Researcher: The nanobody covers a patch of Pseudomonas acyl carrier protein made up of its N-terminal stretch, the end of a central helix with the following loop, and the C-terminal helix and tail.

The target sequence is: MIMETLEQRVKRVVASELAVDLAQIGNQDSFVGNLGADSLARVELVTALETEFELTIPDDQADSLQTVQQVIDYLRQASEQAVPA

The starting nanobody is: QLQLVESGGGLVQAGGSLRLSCTASGSTYIMGWFRQGPGKEREFVASIWIGDGSIYYADSVKGRFTISRDNAKNTLYLQMNSLKSEDTAVYYCAAVSYSSPGIPYGHWGKGTRVTVSS

This is the structural model for those sequences.
């Protein structure tokens, strides 16, 4: 059984959506500045992340996700949200 | 169908310790502990991410609680030290199934009650 880490899953989605080599993605790379994303690509990346991780990212949170590490941190924090009783 | 069974809850004096256990019936991507105190919303306590072993704690329990996992027994533990009255809650084991690994926790135990008396 091969189990992807959170970092590996995020980088796979980023590599696919931004058409960059998985091995070239650093955790602190800016999607816009380092990986070449334009505004449409960033929206499509957020949508792909929502699909991969089965969650909704509010627009104001999505605007703050500029790097792979920020996405990783967001997803971890989102996993900490409890379902209301 | 993934099942989670907690044990180890009970009554303890402030400053005391308890160890909670949770056995999973199948493969998990994330396992974690949540709790719900009287009149409060359910809140995150601690998690372990099975792929790389990363561990995370709520600020309110850092330094007092330790999460761990026995891979051979597929069992999650929560060692709770220096217990305070505000730790009184029903503690829930939660998991993200490996076969359906969305980030929101989809599987929950029935809970085990911890009461910390002064």
């Amino acid at each position: 059984m091969i189990m992807e880490t959170l970092e590996q899953r995020v980088k796979r989605v980023v590599a696919s959506e931004l058409a960059v080599d998985l091995a070239q993605i650093g955790n602190q790379d800016s999607f816009v500045g380092n990986l070449g994303a334009d505004s449409l690509a960033r929206v499509e990346l957020v949508t792909a992340l929502e699909t991969e991780f089965e969650l909704t990212i509010p627009d104001d949170q999505a605007d703050s996700l500029q790097t792979v590490q920020q996405v990783i941190d967001y997803l971890r924090q989102a996993s900490e949200q409890a379902v209301p009783a | 169908q993934l099942q989670l069974v907690e044990s180890g809850g009970g009554l303890v004096q402030a400053g005391g310790s308890l160890r909670l256990s949770c056995t999973a019936s199948g493969s998990t991507y994330i396992m974690g502990w949540f709790r719900q105190g009287p009149g409060k919303e359910r809140e995150f306590v601690a998690s372990i991410w099975i792929g790389d072993g990363s561990i995370y704690y709520a600020d309110s329990v850092k330094g007092r609680f330790t999460i761990s996992r026995d891979n051979a027994k597929n069992t999650l533990y929560l060692q709770m030290n220096s217990l305070k009255s505000e730790d009184t809650a029903v503690y829930y084991c939660a998991a993200v199934s490996y076969s359906s690994p969305g980030i929101p926790y989809g599987h929950w135990g029935k809970g085990t009650r911890v009461t910390v008396s002064s």

How should I read the comparisons?

Modeller: All structures and binding changes here are computed, with none measured in the lab. Each design is built on the best so far, called the reference, and compared with it. Numbering runs sequentially along each chain rather than following an antibody scheme.

Researcher: What happens with S27Y and W49Q together?

Modeller: The design is far less likely to bind, by the model. Binder Ser27 only grazes target Met1, but binder Trp49 lies against target Leu6 and Arg76. Losing that broad ring is a plausible cause, though the variant cannot be placed reliably and neither swap is isolated. The start remains the reference.

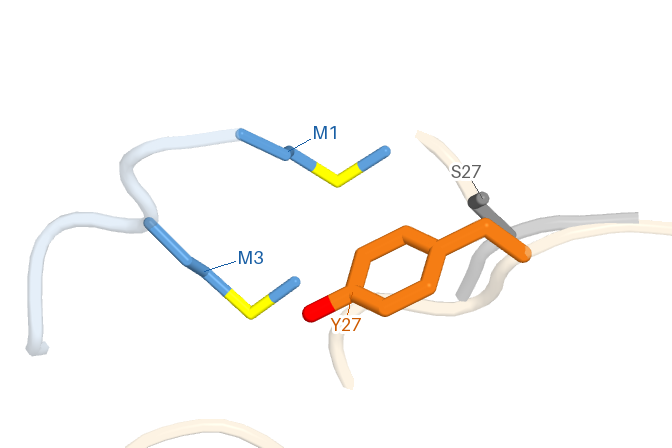
S27Y overlaid on the earlier pose near target Met1 and Met3, with the old side chain gray, the new one orange and target residues blue. Each close-up shows one of several predicted models, with close polar atoms joined by dashes; a bond that most other predictions lack is treated as absent in the text.

Researcher: What about Y98E?

Modeller: The modelled interface improves, making this the reference. Binder Tyr98 touches target Met1 and Met3 and hydrogen-bonds to the Ile2 backbone. Glutamate keeps only the Met3 contact, while binder Pro101 gains packing against target Arg9. The loop may settle better without the bulky ring, but the contacts alone do not explain the gain.

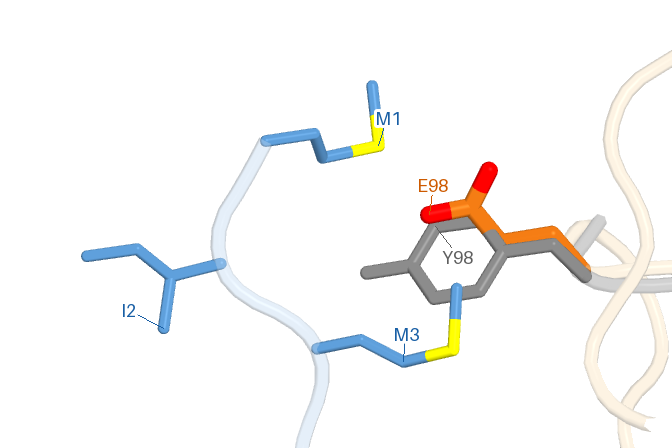
Y98E beside target Met1, Ile2 and Met3.

Researcher: How does Y29F fare?

Modeller: It is predicted to be strongly deleterious and is dropped. Binder Tyr29 rests on target Met3 and hydrogen-bonds to target Arg9 and the Glu4 backbone. Phenylalanine lacks the hydroxyl for those bonds, which may be the problem, although there is no dependable pose to inspect.

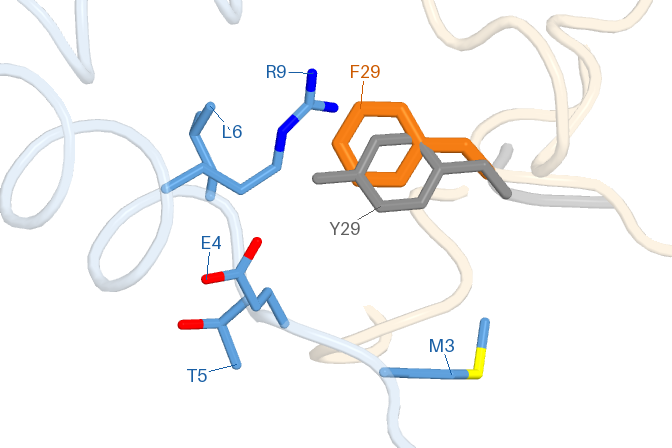
Y29F near target Met3, Glu4 and Arg9.

Researcher: And replacing two prolines, with P101A and P104A?

Modeller: That design outperforms the reference in silico, and both swaps carry forward. Binder Ala101 keeps the backbone hydrogen bond to target Arg9, but packs against target Glu54 instead of Arg9. Binder position 104 leaves target Leu55 and merely brushes Ala82. Between them, binder Ile103 trades a backbone hydrogen bond with target Phe53 for one with Ser79. Binder Ser100 loses its bond to Glu54, and binder Tyr29 its packing on Arg9. Proline restricts the backbone, so a freer loop may find a better fit despite these losses.

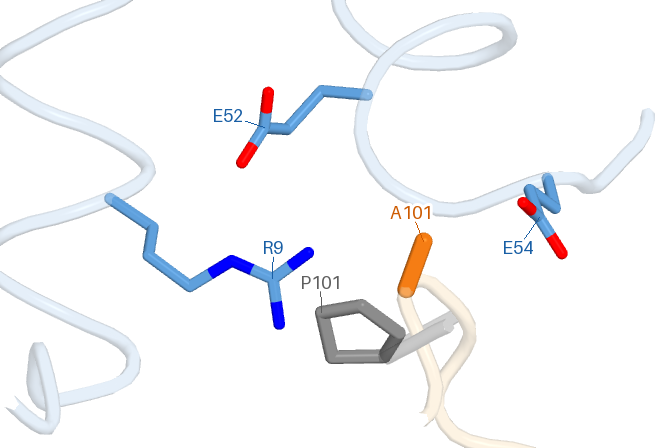
P101A beside target Arg9, Glu52 and Glu54.

Researcher: What do S27L and I50W do?

Modeller: The design is predicted to bind more weakly, so neither is kept. Binder position 27 has no lasting target contact either way. At binder position 50, tryptophan extends isoleucine's contact with target Met3 to Glu4, and binder Tyr29 gains a bond to the target Leu6 backbone. However, binder Asp52 loses target Thr5, and binder Trp108 loses target Val83. The larger ring may displace its neighbours, though the two swaps are not separated.

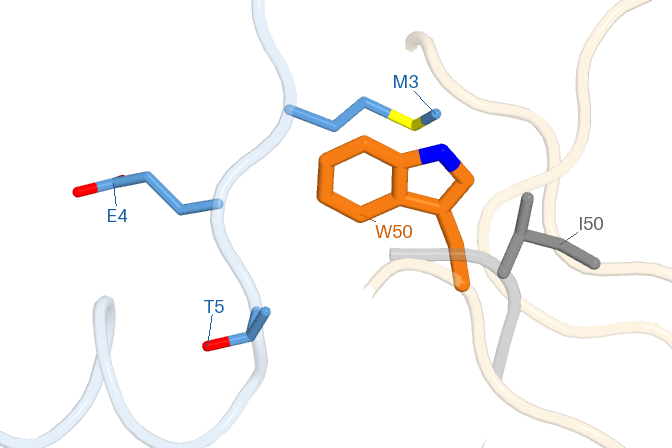
I50W next to target Met3, Glu4 and Thr5.

Researcher: Suppose one proline returns, with A101P?

Modeller: That is predicted to be neutral, and the reference keeps Ala101. Either residue contacts target Glu54 and bonds to target Arg9 through its backbone. This suggests that the gain from replacing both prolines comes mainly from P104A.

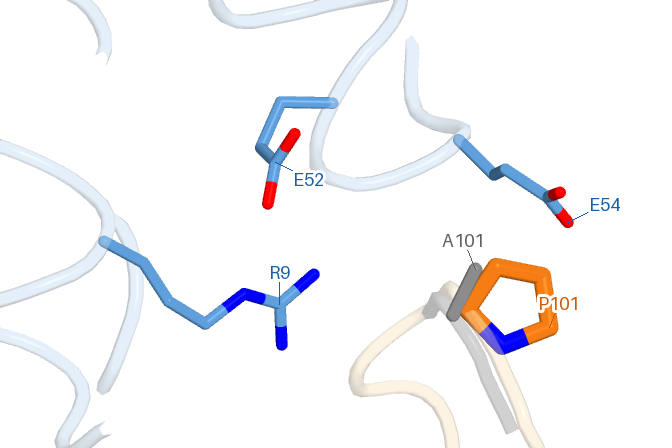
A101P beside target Arg9, Glu52 and Glu54.

Researcher: What does G51A give?

Modeller: A design that is more likely to bind, by the model, and it becomes the reference. Binder Gly51 hardly reaches target Met3 and Thr5, whereas alanine sits against both. Its methyl group probably fills a small gap, and it may also steady the loop.

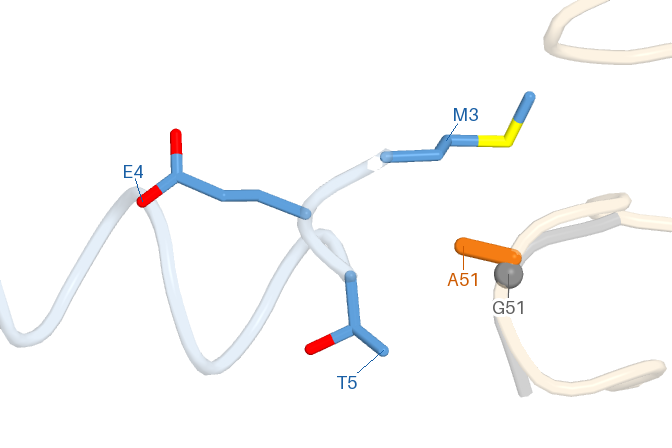
G51A next to target Met3, Glu4 and Thr5.

Researcher: And I103A?

Modeller: The modelled interface deteriorates sharply, so isoleucine stays. Binder Ile103 nestles among target Phe53, Leu55, Leu75 and Ser79, with a backbone hydrogen bond to Ser79. Alanine only skims Phe53 and Ser79. This largely hydrophobic hollow seems to need more nonpolar bulk than a methyl group supplies.

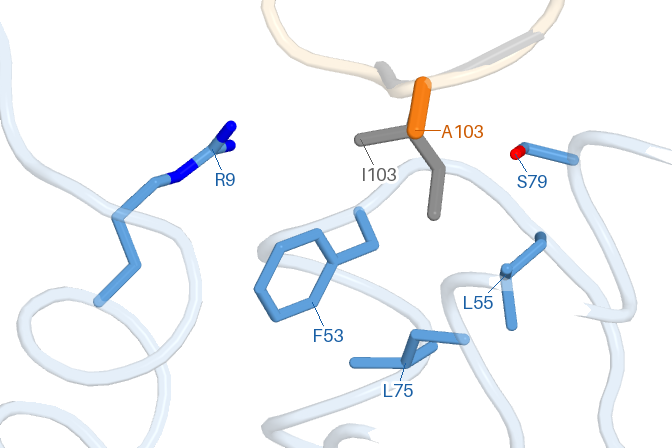
I103A among target Phe53, Leu55, Leu75 and Ser79.

Researcher: What if A51G accompanies I103A?

Modeller: The pair underperforms by a wide margin in silico and is discarded. No reliable pose emerges. The swaps remove both the methyl against target Met3 and Thr5 and the side chain reaching target Leu55 and Leu75, and I103A alone already causes a large drop.

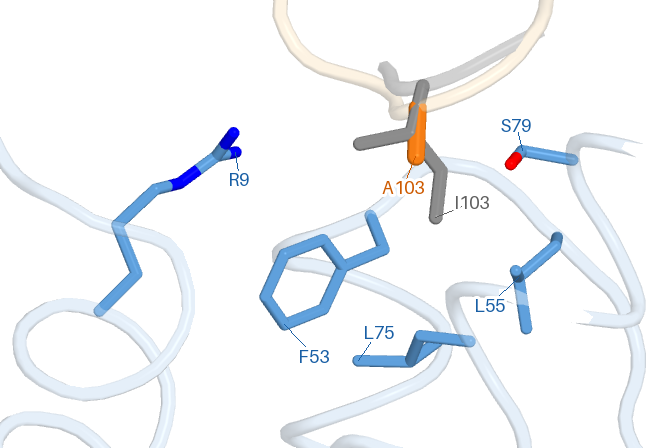
I103A, in the design that also carries A51G, near target Phe53, Leu55, Leu75 and Ser79.

Researcher: How about D52I?

Modeller: It is predicted to bind much more weakly, so binder Asp52 remains. Both side chains touch target Thr5, and the contacts do not explain the difference. A branched, nonpolar residue might suit the loop's shape or solvent exposure less well, but that is conjecture.

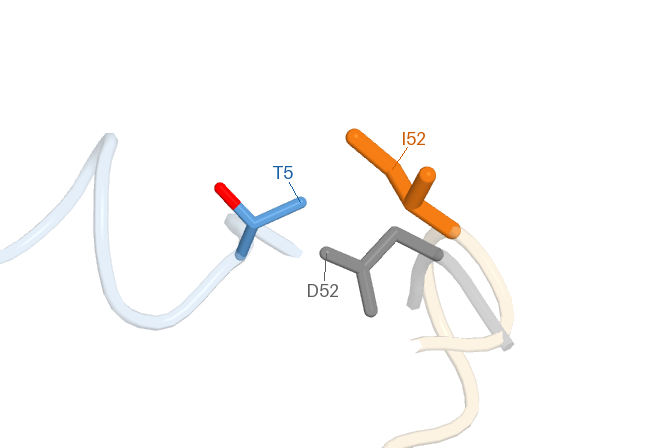
D52I beside target Thr5.

Researcher: What comes of T28V with Y56D?

Modeller: The modelled interface holds about level, and the reference is unchanged. Binder position 28 grazes target Met3 with either residue. At binder position 56, tyrosine's packing against target Arg76 gives way to a salt bridge, and binder Ser54 also gains a hydrogen bond to that arginine. But the new aspartate sits near target Glu80, and repulsion between the two acids may cancel the benefit.

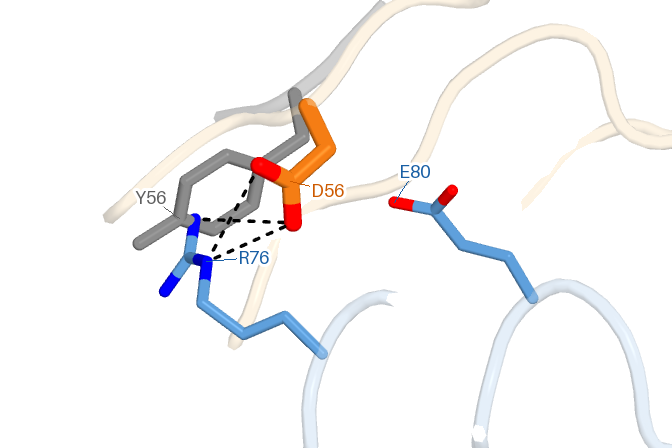
Y56D near target Arg76 and Glu80.

Researcher: And Y56F with Y105F?

Modeller: Together they are predicted to be neutral and are not adopted. Binder Phe56 lies against target Arg76 as tyrosine does. Binder Phe105 settles onto target Ser79, where tyrosine only brushes Ser79 and Ala82, and binder Arg42 gains contact with Ala82. Neither hydroxyl appears essential.

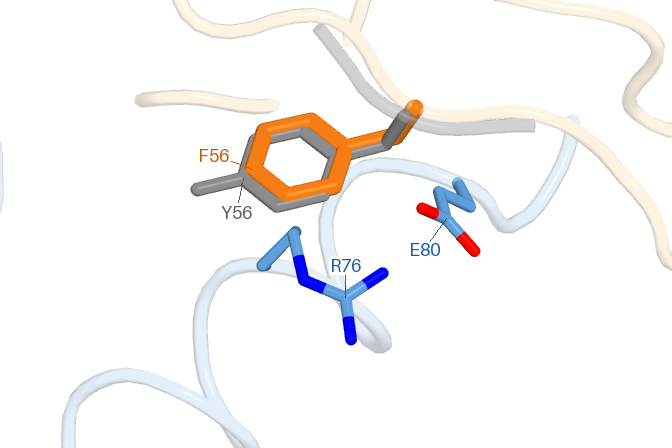
Y56F near target Arg76 and Glu80.

Researcher: What about Y29G plus Y56T?

Modeller: That design is much less likely to bind, by the model, and is set aside. Binder Gly29 loses the hydrogen bonds to target Glu4 and Arg9 and most of the Met3 contact. Binder Thr56 touches target Glu80 instead of Arg76. That arginine gains a salt bridge with binder Asp52 and a hydrogen bond with binder Ser54, evidently without compensating. Given Y29F, I suspect position 29, though Y56T may contribute.

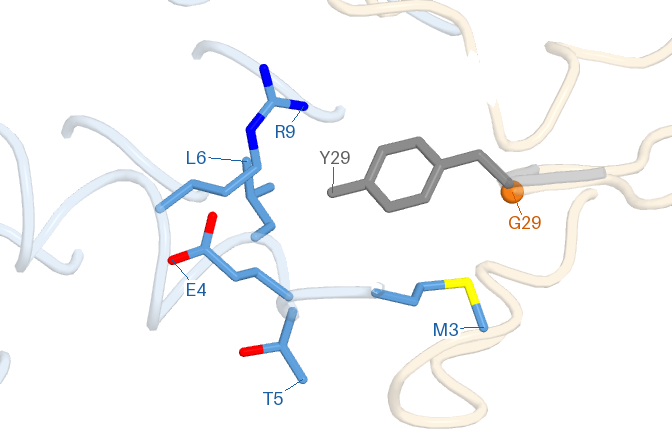
Y29G near target Met3, Glu4 and Arg9.

Researcher: How do Y29P and E98H fare together?

Modeller: They are predicted to be highly deleterious, and neither is kept. The variant has no trustworthy placement. Proline cannot reproduce the side-chain hydrogen bonds of binder Tyr29 and may distort the loop, while histidine replaces the binder glutamate lying against target Met3. Their shares of the loss are unknown.

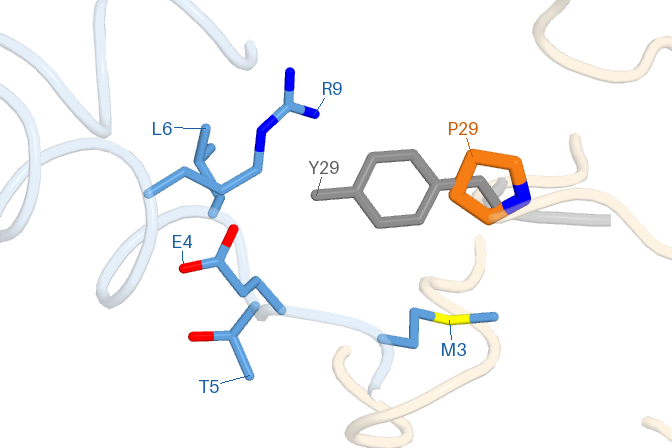
Y29P overlaid on the earlier pose near target Met3, Glu4 and Arg9.

Researcher: What does Y105F do alone?

Modeller: It roughly matches the reference in silico, so tyrosine stays. Binder Phe105 again rests on target Ser79, with no clear benefit. Since the design that also has Y56F is level too, each of those swaps looks tolerated.

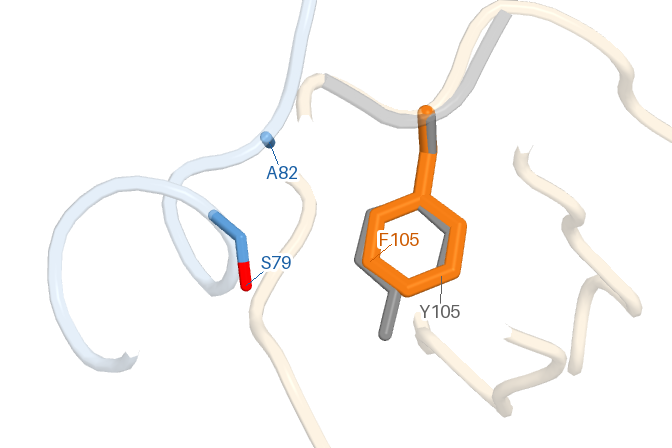
Y105F beside target Ser79 and Ala82.

Researcher: And Y105S?

Modeller: The modelled interface deteriorates greatly, and the swap is rejected. Binder Tyr105 makes only glancing contact with target Ser79 and Ala82, yet the serine variant cannot be placed with confidence. Direct contacts do not account for that. Because phenylalanine is tolerated, the ring may support the shape of the binder loop that carries Ile103.

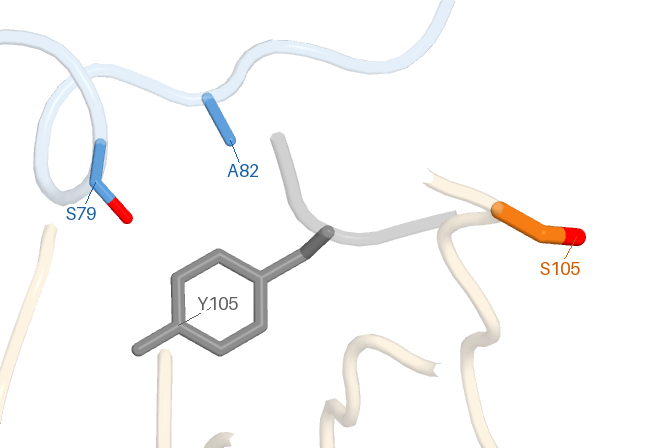
Y105S overlaid on the earlier pose beside target Ser79 and Ala82.

Researcher: What happens with A51G and I55T?

Modeller: The design underperforms in silico, and the reference stands. Binder Gly51 loses close packing with target Met3 and Thr5, although binder Tyr29 regains packing on target Arg9. Binder position 55 has no persistent target contact with either residue. The drop fits with undoing the G51A gain, though an indirect effect of I55T is possible.

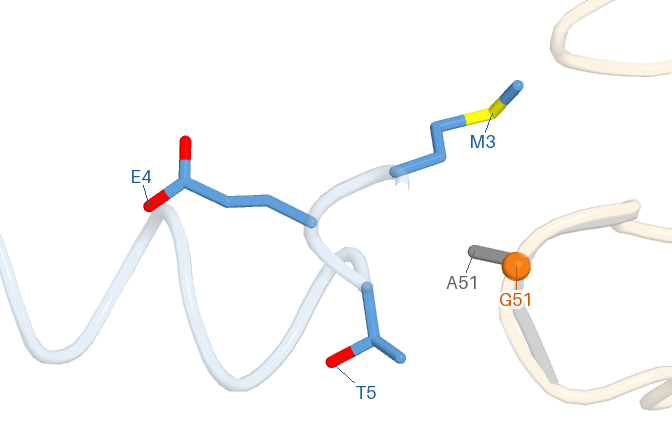
A51G next to target Met3, Glu4 and Thr5.

Researcher: How does Y29M compare?

Modeller: It is predicted to bind more weakly and is not kept. Methionine preserves the contact with target Met3 but loses the hydrogen bonds to target Glu4 and Arg9. Binder Ile50 also slips off Met3. Nonpolar contact alone seems insufficient here.

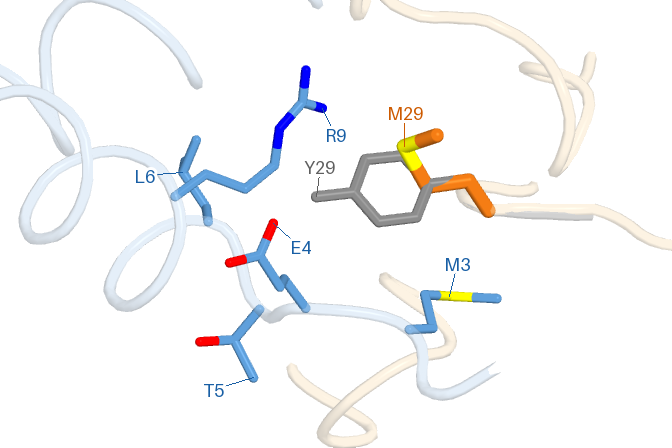
Y29M near target Met3, Glu4 and Arg9.

Researcher: And Y29H?

Modeller: That is predicted to be deleterious, so binder Tyr29 stays. Histidine touches target Met3 but makes neither hydrogen bond, perhaps because it is too short, and binder Ile50 again loses Met3. Every replacement lacks tyrosine's far-reaching hydroxyl, a plausible shared cause. The contacts leave unexplained why phenylalanine fares worse than methionine or histidine.

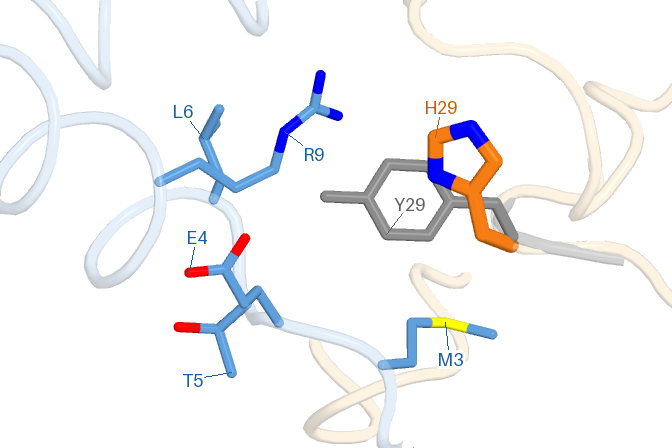
Y29H near target Met3, Glu4 and Arg9.

Researcher: Which design is best overall?

Modeller: The one carrying G51A, Y98E, P101A and P104A. It far outperforms the start in silico, and its interface is predicted with confidence.

Its sequence is: QLQLVESGGGLVQAGGSLRLSCTASGSTYIMGWFRQGPGKEREFVASIWIADGSIYYADSVKGRFTISRDNAKNTLYLQMNSLKSEDTAVYYCAAVSESSAGIAYGHWGKGTRVTVSS

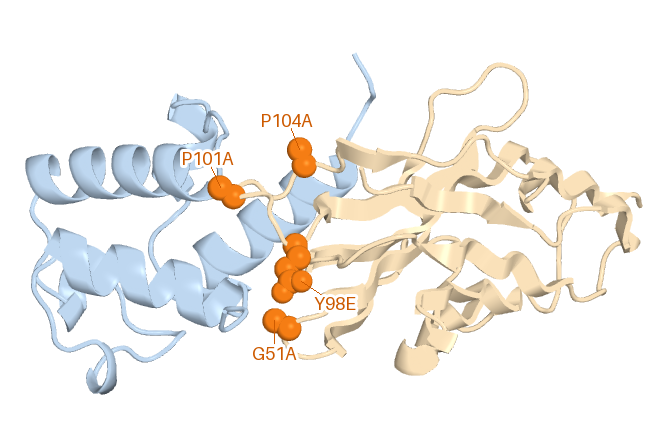
The whole final complex, with the target pale blue, the binder pale orange and the side chains that differ from the start as orange spheres.

Researcher: So what does this target want from a binder?

Modeller: The predictions favor two anchors on the binder. One is Tyr29, covering target Met3 while hydrogen-bonding to target Arg9 and the Glu4 backbone. The other is Ile103, filling the hollow formed by target Phe53, Leu55 and Leu75. Binder Trp49, against target Leu6 and Arg76, probably matters too, though that evidence comes from a double swap.

Around those binder positions, the predictions favor alanine over glycine at 51, aspartate over isoleucine at 52, glutamate over tyrosine at 98, an aromatic ring at 105 and probably alanine over proline at 104. Position 101 accepts alanine or proline, and 56 appears to accept tyrosine, phenylalanine or aspartate beside target Arg76. They argue against replacing Tyr29, shrinking 103 or 105 and, less certainly, adding bulk at 50.